# Substitutions in an antibody Fv directed at TusA

The target is the sulfurtransferase TusA from Gammaproteobacteria.

Target sequence: MTNHPERVSVQPRAGVLSADVTVDARQLPCPQPLLLMRRALRAQAPGTLLEVLATDPGSWRDFHSFARLSGTQLVRAEEREDHYCYWLRASE

Starting Fv, numbered sequentially along each chain: VH: QVQLVQSGAEVKKPGSSVKVSCKASGYTFTTSVLSWVRQAPGQGLEYLGIIMVIVDLTNYNEKFKGRVTITADKSTSTAYMELSSLRSEDTAVYYCAREDVDKYGGDIDLAVWGQGTMVTVSS VL: DVVMTQSPLSLPVTLGQPASISCRSSQSLLNSDGDTFLYWFQQRPGQSPRRLIYKVSNRASGVPDRFSGSGSGTDFTLKISRVEAEDVGVYYCMQGLKFPPTFGQGTKLEIK

Backbone model:
Amino acid sequence: MTNHPERVSVQPRAGVLSADVTVDARQLPCPQPLLLMRRALRAQAPGTLLEVLATDPGSWRDFHSFARLSGTQLVRAEEREDHYCYWLRASE
Amino acid sequence: QVQLVQSGAEVKKPGSSVKVSCKASGYTFTTSVLSWVRQAPGQGLEYLGIIMVIVDLTNYNEKFKGRVTITADKSTSTAYMELSSLRSEDTAVYYCAREDVDKYGGDIDLAVWGQGTMVTVSS
Amino acid sequence: DVVMTQSPLSLPVTLGQPASISCRSSQSLLNSDGDTFLYWFQQRPGQSPRRLIYKVSNRASGVPDRFSGSGSGTDFTLKISRVEAEDVGVYYCMQGLKFPPTFGQGTKLEIK
Repeated sequence: MTNHPERVSVQPRAGVLSADVTVDARQLPCPQPLLLMRRALRAQAPGTLLEVLATDPGSWRDFHSFARLSGTQLVRAEEREDHYCYWLRASE
Repeated sequence: QVQLVQSGAEVKKPGSSVKVSCKASGYTFTTSVLSWVRQAPGQGLEYLGIIMVIVDLTNYNEKFKGRVTITADKSTSTAYMELSSLRSEDTAVYYCAREDVDKYGGDIDLAVWGQGTMVTVSS
Repeated sequence: DVVMTQSPLSLPVTLGQPASISCRSSQSLLNSDGDTFLYWFQQRPGQSPRRLIYKVSNRASGVPDRFSGSGSGTDFTLKISRVEAEDVGVYYCMQGLKFPPTFGQGTKLEIK
């Protein structure tokens, strides 16, 4: 099966992102990181920047598929040394 | 191995509806991103819509606006596509297809296909 | 919608000879993450389509190495290095970047 080596999707500006809300979904199996993100995001005012932390590699596919299909802006996704980080912007 | 088994052929009258099923096996159904595609006799492929099963999120080709509905039943590992207000030009083979669970997301991919369901619309 | 244009639409080939199919998209298929969302499918007579190539150049499981894909941006090619009898069928390119996914018209490969 294919590996998912370290990479970044979407091109953030300046590499400096200040999230308004952080959701820690590390050590939770898929699909829990997506479900927690969706619940948190629905509670936010438009324009809120949500940061989500996850460790299950399946989260990468789940977050990109969700953004693509829902139209939710995935501002940045990062594969870090020991977790993944996703930034999503609440829409109207 | 992953299999998508579709319901049998249907003959329908104009103005009626058809609901085609797609039963999945060999993987965890709730992780599915499933697409529906059709092919009229002697013609090319045409995309209908998609469902991300875990969150019941759908998106539809605007061409079929208001006529196509895609659903999933997690308890039976089965996805459904319903097409309403049938016309003779809806005569086609209807396929379900899914993304690979091991592939990176961000795209729409049709890695595994069902066997197809012929729907014939005639008066 | 992204328009996908294949050429040729009919491709008669002598057994054992190479075949090449071109696919052009109306806009770039390059995603911001560096992947290009171009796919090739084969449909043998009377069968469902099957995926041959994903993301331009990656062969799907079970696809012989005589099939290869290449290209970038808006211009893509599927090559068969030596055509065999089992390769008869219709070949489709597809883009998966912009919803809805769209297909080329198909290229019918025949043995002459």

All structures and binding outcomes described here come from computation, not from experiment.

## 1. Mutant L:Y54F

The light-chain substitution L:Y54F is computed to be favorable relative to the starting design, the first parent. (H: and L: mark the antibody's heavy and light chains; residues without a prefix belong to TusA.) The change removes a hydroxyl group from a framework position. Neither L:Tyr54 nor L:Phe54 keeps a lasting contact with the target, so the contacts do not explain the gain. This mutant becomes the parent.

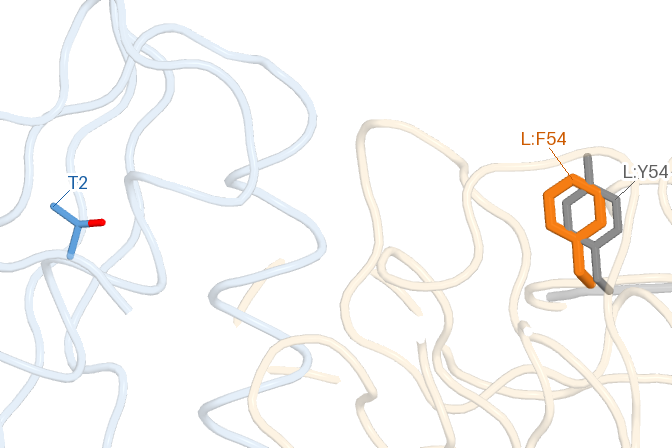
L:Y54F is shown with target Thr2, with the old side chain in gray, the new one in orange and the target in blue. Each close-up shows one of several predicted models, with close polar atoms joined by dashes; the text follows the consensus of the predictions, so the two can differ.

## 2. Mutant H:Y104R

In CDR-H3, H:Y104R is computed to be favorable. H:Tyr104 rests against Trp60, a helical residue of the target. Arginine keeps that packing, adds a hydrogen bond from its backbone to Trp60 and forms a salt bridge with Glu79. It probably suits the site because its long side chain can lie along an aromatic ring while presenting a positive charge to a carboxylate. The substitution is carried forward.

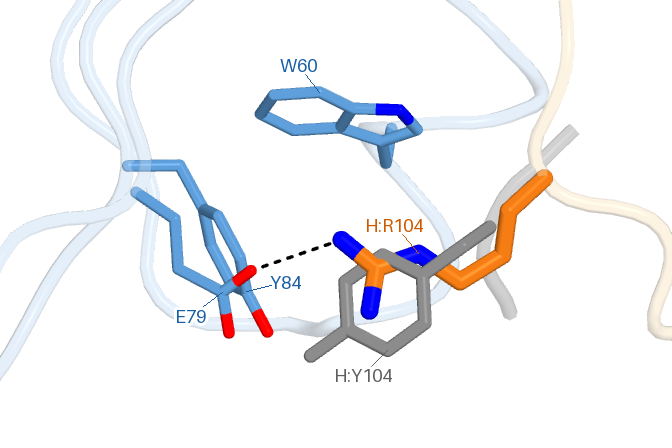
H:Y104R is shown with target Trp60, Glu79 and Tyr84.

## 3. Mutant H:I50R, H:V55W

Together, the CDR-H2 substitutions H:I50R and H:V55W are computed to be strongly unfavorable. In the parent, H:Ile50 packs against Leu69, while H:Val55 touches Leu34 and hydrogen-bonds through its backbone to Arg38. The mutant cannot be placed reliably on the target, so its contacts are unknown. A charge beside a leucine or an indole in a space suited to valine could each disrupt the fit. The parent is retained.

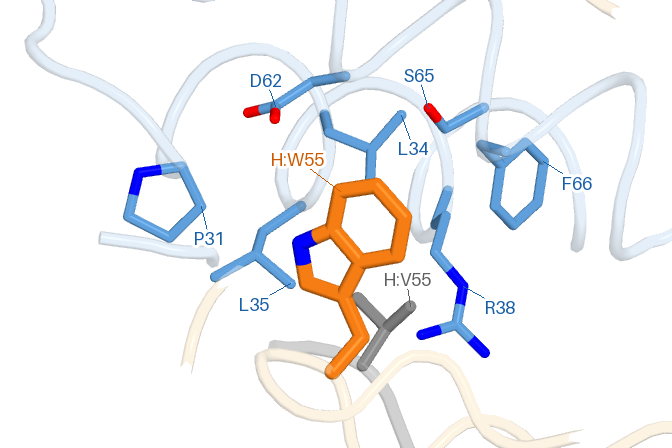
H:V55W is shown among target residues including Leu34, Leu35, Arg38 and Phe66.

## 4. Mutant H:L57D

H:L57D, also in CDR-H2, is computed to be highly unfavorable. H:Leu57 covers Phe66, Leu69 and Ser70 on a target helix, and the aspartate mutant yields no dependable model of the complex. The likely reason is that a carboxylate pressed against this largely nonpolar patch must shed water with little in return. Leucine stays.

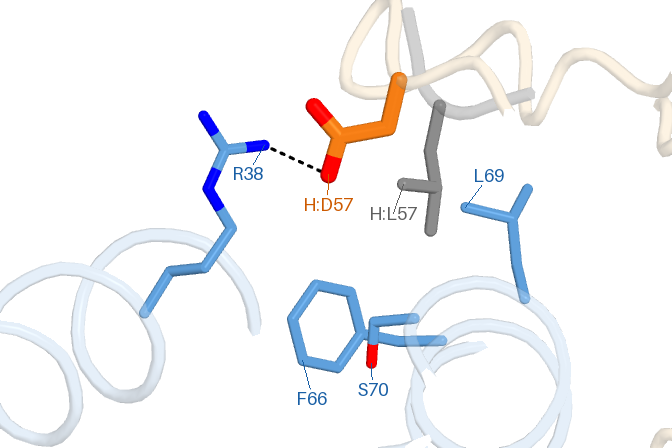
H:L57D is shown with target Arg38, Phe66, Leu69 and Ser70.

## 5. Mutant H:V101T, H:D107E

The CDR-H3 pair H:V101T and H:D107E is computed to be roughly neutral. The backbone of H:Val101 hydrogen-bonds to Arg61, whereas threonine only grazes that residue. At H:107, aspartate and glutamate both make marginal contact with Arg68. One substitution preserves shape and the other charge, which may be why little changes. Neither is kept.

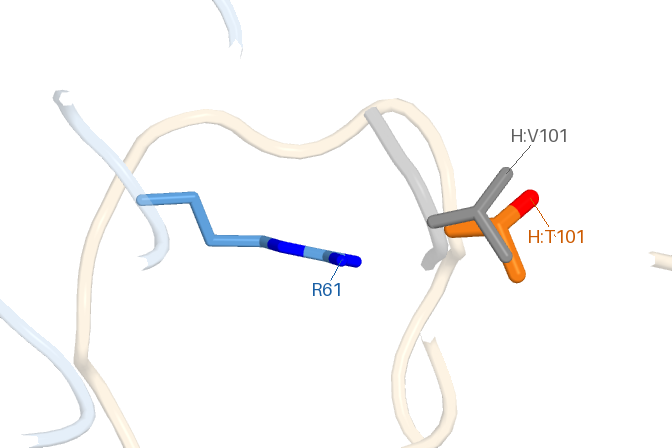
H:V101T is shown with target Arg61.

## 6. Mutant H:V33D, H:V55I

Combining H:V33D in CDR-H1 with H:V55I in CDR-H2 is computed to be favorable. H:Val33 only brushes Ser65 and Leu69, but aspartate forms salt bridges with Arg61 and Arg68 and a hydrogen bond with Ser65. These residues lie on successive turns of a helix and offer a carboxylate complementary polar partners.

H:Ile55 keeps valine's contact with Leu34 and reaches Phe66 as well, although the backbone bond to Arg38 is no longer seen. Nor is the backbone bond from H:Gly106 to Arg68. Charge pairing and fuller nonpolar packing may both contribute, but their effects cannot be separated. Both substitutions enter the parent.

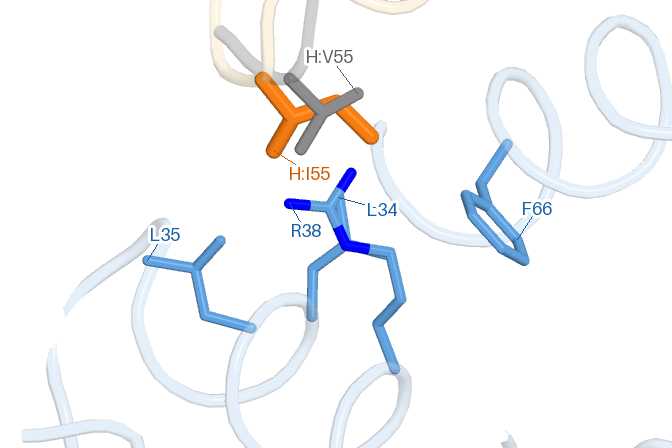
H:V55I is shown with target Leu34, Leu35, Arg38 and Phe66.

## 7. Mutant H:G105W

The CDR-H3 substitution H:G105W is computed to be unfavorable. Glycine scarcely reaches His64, while tryptophan packs against both His64 and Trp60. Nearby, H:Asp107 loses its backbone hydrogen bond to Arg68 and H:Gly106 gains one. This exchange suggests that the bulky ring shifts the loop, at a cost that its added packing does not repay. The substitution is discarded.

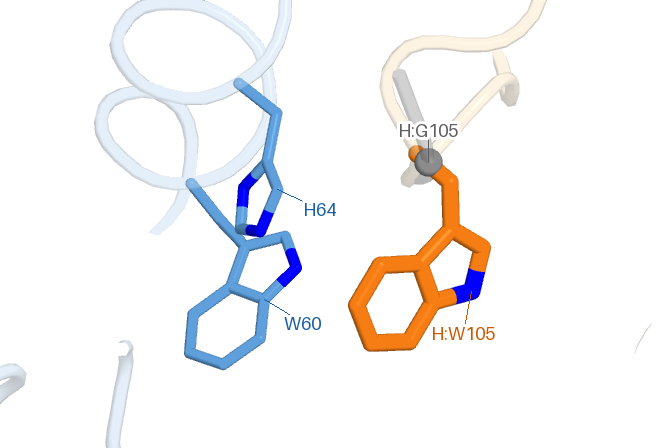
H:G105W is shown with target Trp60 and His64.

## 8. Mutant H:G105S

At the same position, H:G105S is computed to be favorable. Serine, like glycine, makes only glancing contact with His64, and the new packing appears in another loop, between H:Ile54 and Asp62. The local contacts thus offer no explanation, though a small side chain might restrain the loop without crowding it. H:Ser105 is carried forward.

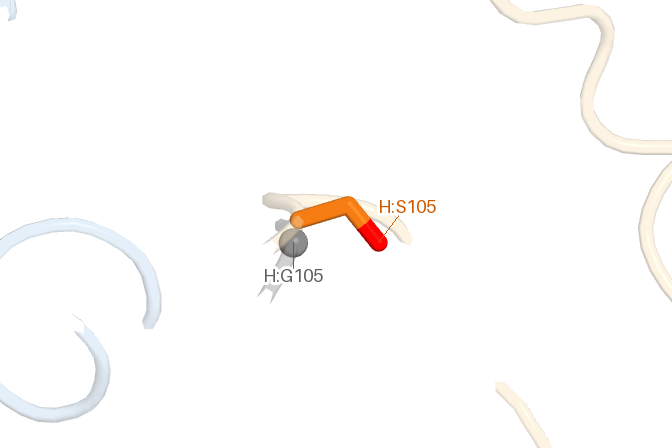
H:G105S is shown with no target residue near enough to be drawn.

## 9. Mutant H:T31Y, H:I55V, H:V101Y

The combination of H:T31Y, H:I55V and H:V101Y is computed to be strongly unfavorable. In the parent, the backbone of H:Thr31 bonds to Arg61, H:Val101 lightly touches the same arginine, and H:Ile55 packs against Leu34, Arg38 and Phe66. No trustworthy bound arrangement emerges for the mutant. Earlier parents accommodate valine at H:55, so crowding of Arg61 by the tyrosines is a plausible cause, though an untested one. The parent is unchanged.

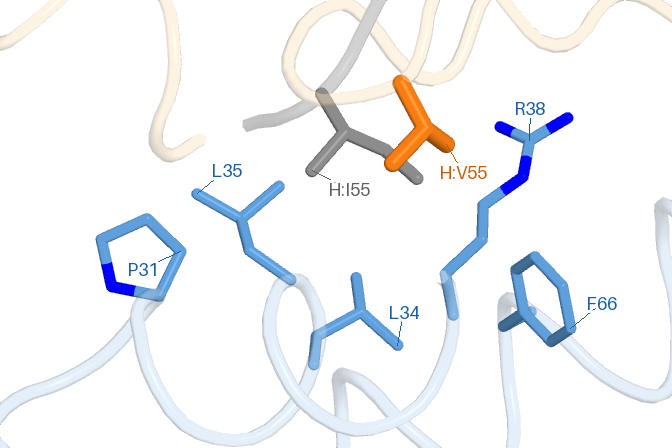
H:I55V is shown with target Pro31, Leu34, Leu35, Arg38 and Phe66.

## 10. Mutant H:I54D

In CDR-H2, H:I54D is computed to be unfavorable. Isoleucine lies against Asp62 and the loop residue Pro31. Aspartate still contacts Pro31 but puts its negative charge close to that of Asp62. Repulsion probably outweighs a new contact between H:Met52 and Leu34. The target's neighboring Arg61 and Asp62 evidently call for different partners, and isoleucine is retained.

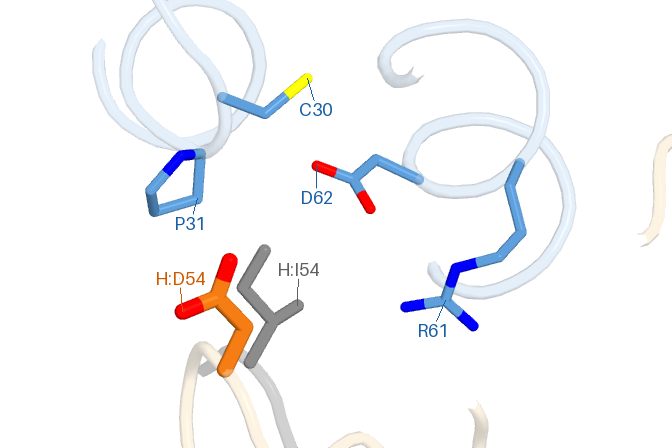
H:I54D is shown with target Cys30, Pro31, Arg61 and Asp62.

## 11. Mutant H:S32N, H:I51V, H:M52P

Introduced together, H:S32N, H:I51V and H:M52P are computed to be unfavorable by a wide margin. H:Ser32 and H:Ile51 have only faint contacts, with Arg61 and Leu69 respectively, but H:Met52 in CDR-H2 lies across Asp62, Ser65 and Phe66. The mutant's position on the target is too uncertain to assign contacts. Proline is the natural suspect, because it removes the long side chain and constrains the backbone, but it is not tested alone. None of the three is kept.

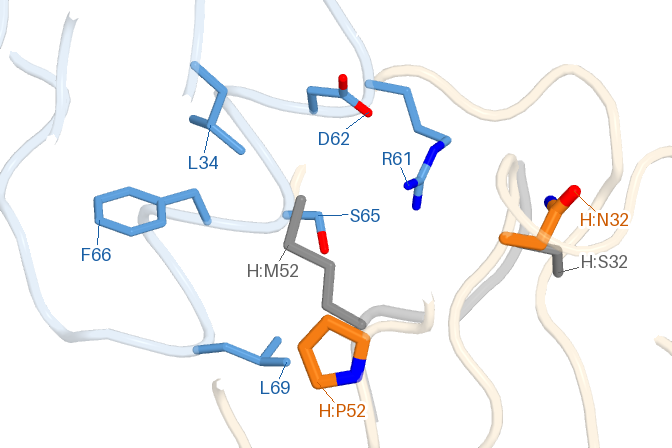
H:M52P and H:S32N are overlaid on the parent's pose, with target residues including Arg61, Asp62, Ser65 and Phe66.

## 12. Mutant H:T31S, H:K103S

Pairing H:T31S in CDR-H1 with H:K103S in CDR-H3 is computed to be unfavorable. H:Ser31 preserves threonine's backbone bond to Arg61. H:Lys103 sits near the like-charged Arg68, whereas its serine replacement just grazes Arg61.

Relieving that repulsion might be expected to help, and H:Glu99 also gains a salt bridge with Arg61. However, H:Thr30 loses its backbone bond to Arg61 and H:Ile54 its packing against Asp62. These mixed changes do not clearly account for the result. The parent stands.

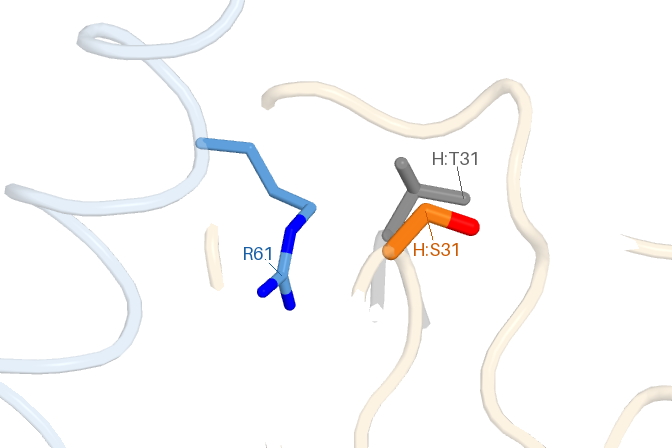
H:T31S is shown with target Arg61.

## 13. Mutant H:I54L, H:G106Q, H:D107Q

The mutant carrying H:I54L, H:G106Q and H:D107Q is computed to be highly unfavorable. Leucine at H:54 keeps the contacts with Pro31 and Asp62. In CDR-H3, H:Gln106 packs against His64 and makes a backbone bond to Arg68, both of which glycine only skims, and H:Gln107 retains aspartate's backbone bond to Arg68.

Elsewhere, H:Glu99 gains a salt bridge with Arg61, but the backbone bonds from H:Thr30 to Arg61 and from H:Arg104 to Trp60 disappear. The contacts hardly explain so large a penalty. Losing glycine's flexibility, or a negative charge near Arg68, may contribute. All three substitutions are dropped.

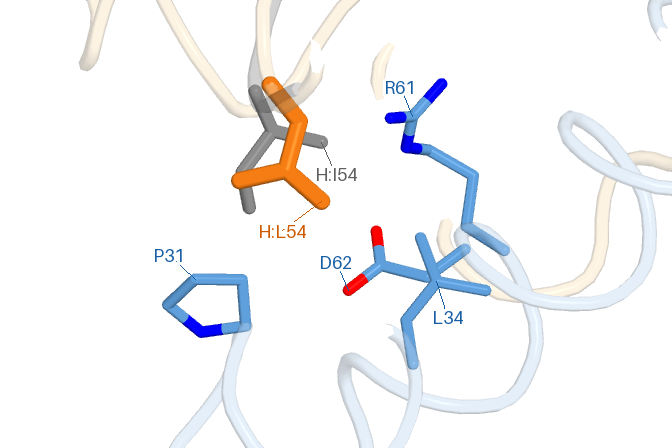
H:I54L is shown with target Pro31, Leu34, Arg61 and Asp62.

## 14. Mutant H:S32A, L:G96S, L:F99L

H:S32A in CDR-H1, joined by L:G96S and L:F99L in CDR-L3, is computed to be favorable. Alanine at H:32, like serine, hardly meets Arg61, and neither residue at L:96 has a persistent target contact. L:Leu99, however, packs against Leu69, which phenylalanine does not steadily reach.

H:Glu99 now packs against Arg61 and forms a salt bridge with it, and H:Asp107 forms one with Arg68. Lost are the backbone bonds from H:Thr30 to Arg61 and from H:Arg104 to Trp60, along with the contact between H:Ile54 and Asp62. Better coverage of Leu69 and added charge pairing may outweigh these losses, though no single substitution can be credited. All three join the parent.

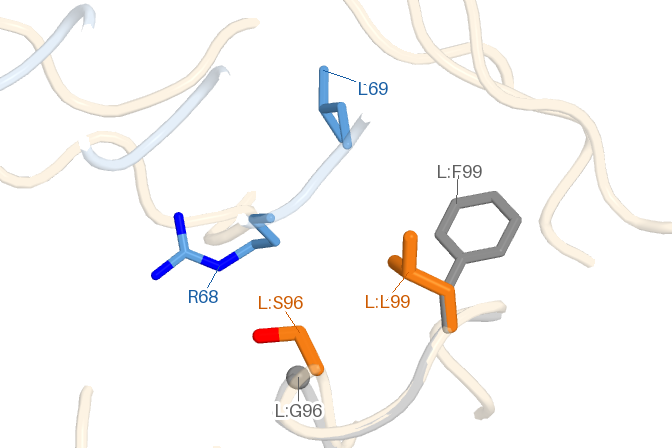
L:F99L and L:G96S are shown with target Arg68 and Leu69.

## 15. Mutant H:T31S

On its own, H:T31S is computed to be essentially neutral. Both residues bond to Arg61 through the backbone, which presumably makes threonine's methyl group dispensable, and H:Ile54 regains contact with Asp62. The result points to H:K103S as the likelier liability in mutant 12, although the two parents differ. Threonine is retained.

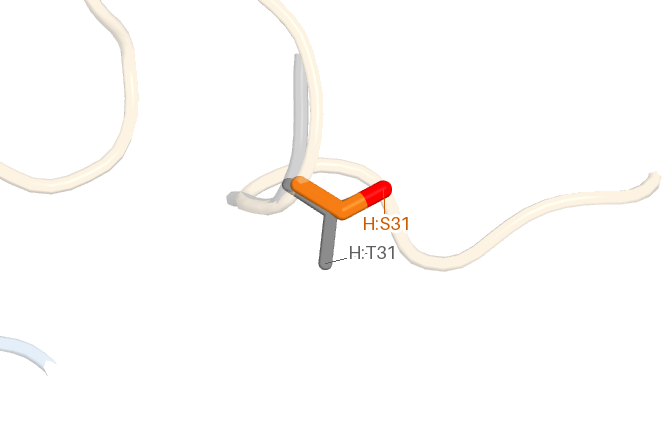
H:T31S is shown with no target residue within drawing range.

## The resulting design

The best design overall is mutant 14, computed to be far more favorable than the starting Fv and modelled with a confident interface. It carries H:S32A, H:V33D, H:V55I, H:Y104R, H:G105S, L:Y54F, L:G96S and L:F99L.

Final sequence: VH: QVQLVQSGAEVKKPGSSVKVSCKASGYTFTTADLSWVRQAPGQGLEYLGIIMVIIDLTNYNEKFKGRVTITADKSTSTAYMELSSLRSEDTAVYYCAREDVDKRSGDIDLAVWGQGTMVTVSS VL: DVVMTQSPLSLPVTLGQPASISCRSSQSLLNSDGDTFLYWFQQRPGQSPRRLIFKVSNRASGVPDRFSGSGSGTDFTLKISRVEAEDVGVYYCMQSLKLPPTFGQGTKLEIK

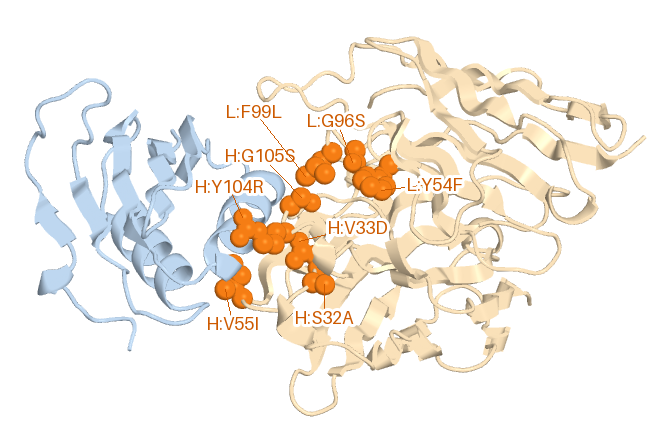
The final complex is shown with TusA in pale blue, the Fv in pale orange and the side chains that differ from the start as orange spheres.

## What the predictions favor against TusA

The predictions favor nonpolar side chains of moderate size over the target's hydrophobic surface, supplied mostly by CDR-H2. H:Ile50, H:Leu57 and L:Leu99 gather around Leu69, whose backbone hydrogen-bonds with H:Asn59. H:Met52, H:Ile55 and H:Leu57 cover Phe66, while H:Ile55 extends to Leu34 and Arg38 and H:Ile54 meets Pro31.

At Arg61 and Arg68, the models favor acidic partners. H:Asp33 and H:Glu99 pair with Arg61, H:Asp33 also bonds to Ser65, and H:Asp107 pairs with Arg68, against which H:Ile108 packs. The backbones of H:Thr31 and H:Gly106 add hydrogen bonds to these arginines. Serine is preferred to glycine at H:105, and arginine to tyrosine at H:104, although the partners of H:Arg104 vary and in the final model it bonds to Tyr84.

The predictions argue against aspartate on the Phe66 and Leu69 patch (H:57) or beside Asp62 (H:54), and against a bulky ring at H:105. Less certainly, because these changes occur only in combinations, they discourage arginine at H:50, proline at H:52, large aromatics at H:31, H:55 and H:101, serine at H:103, and glutamines at H:106 and H:107.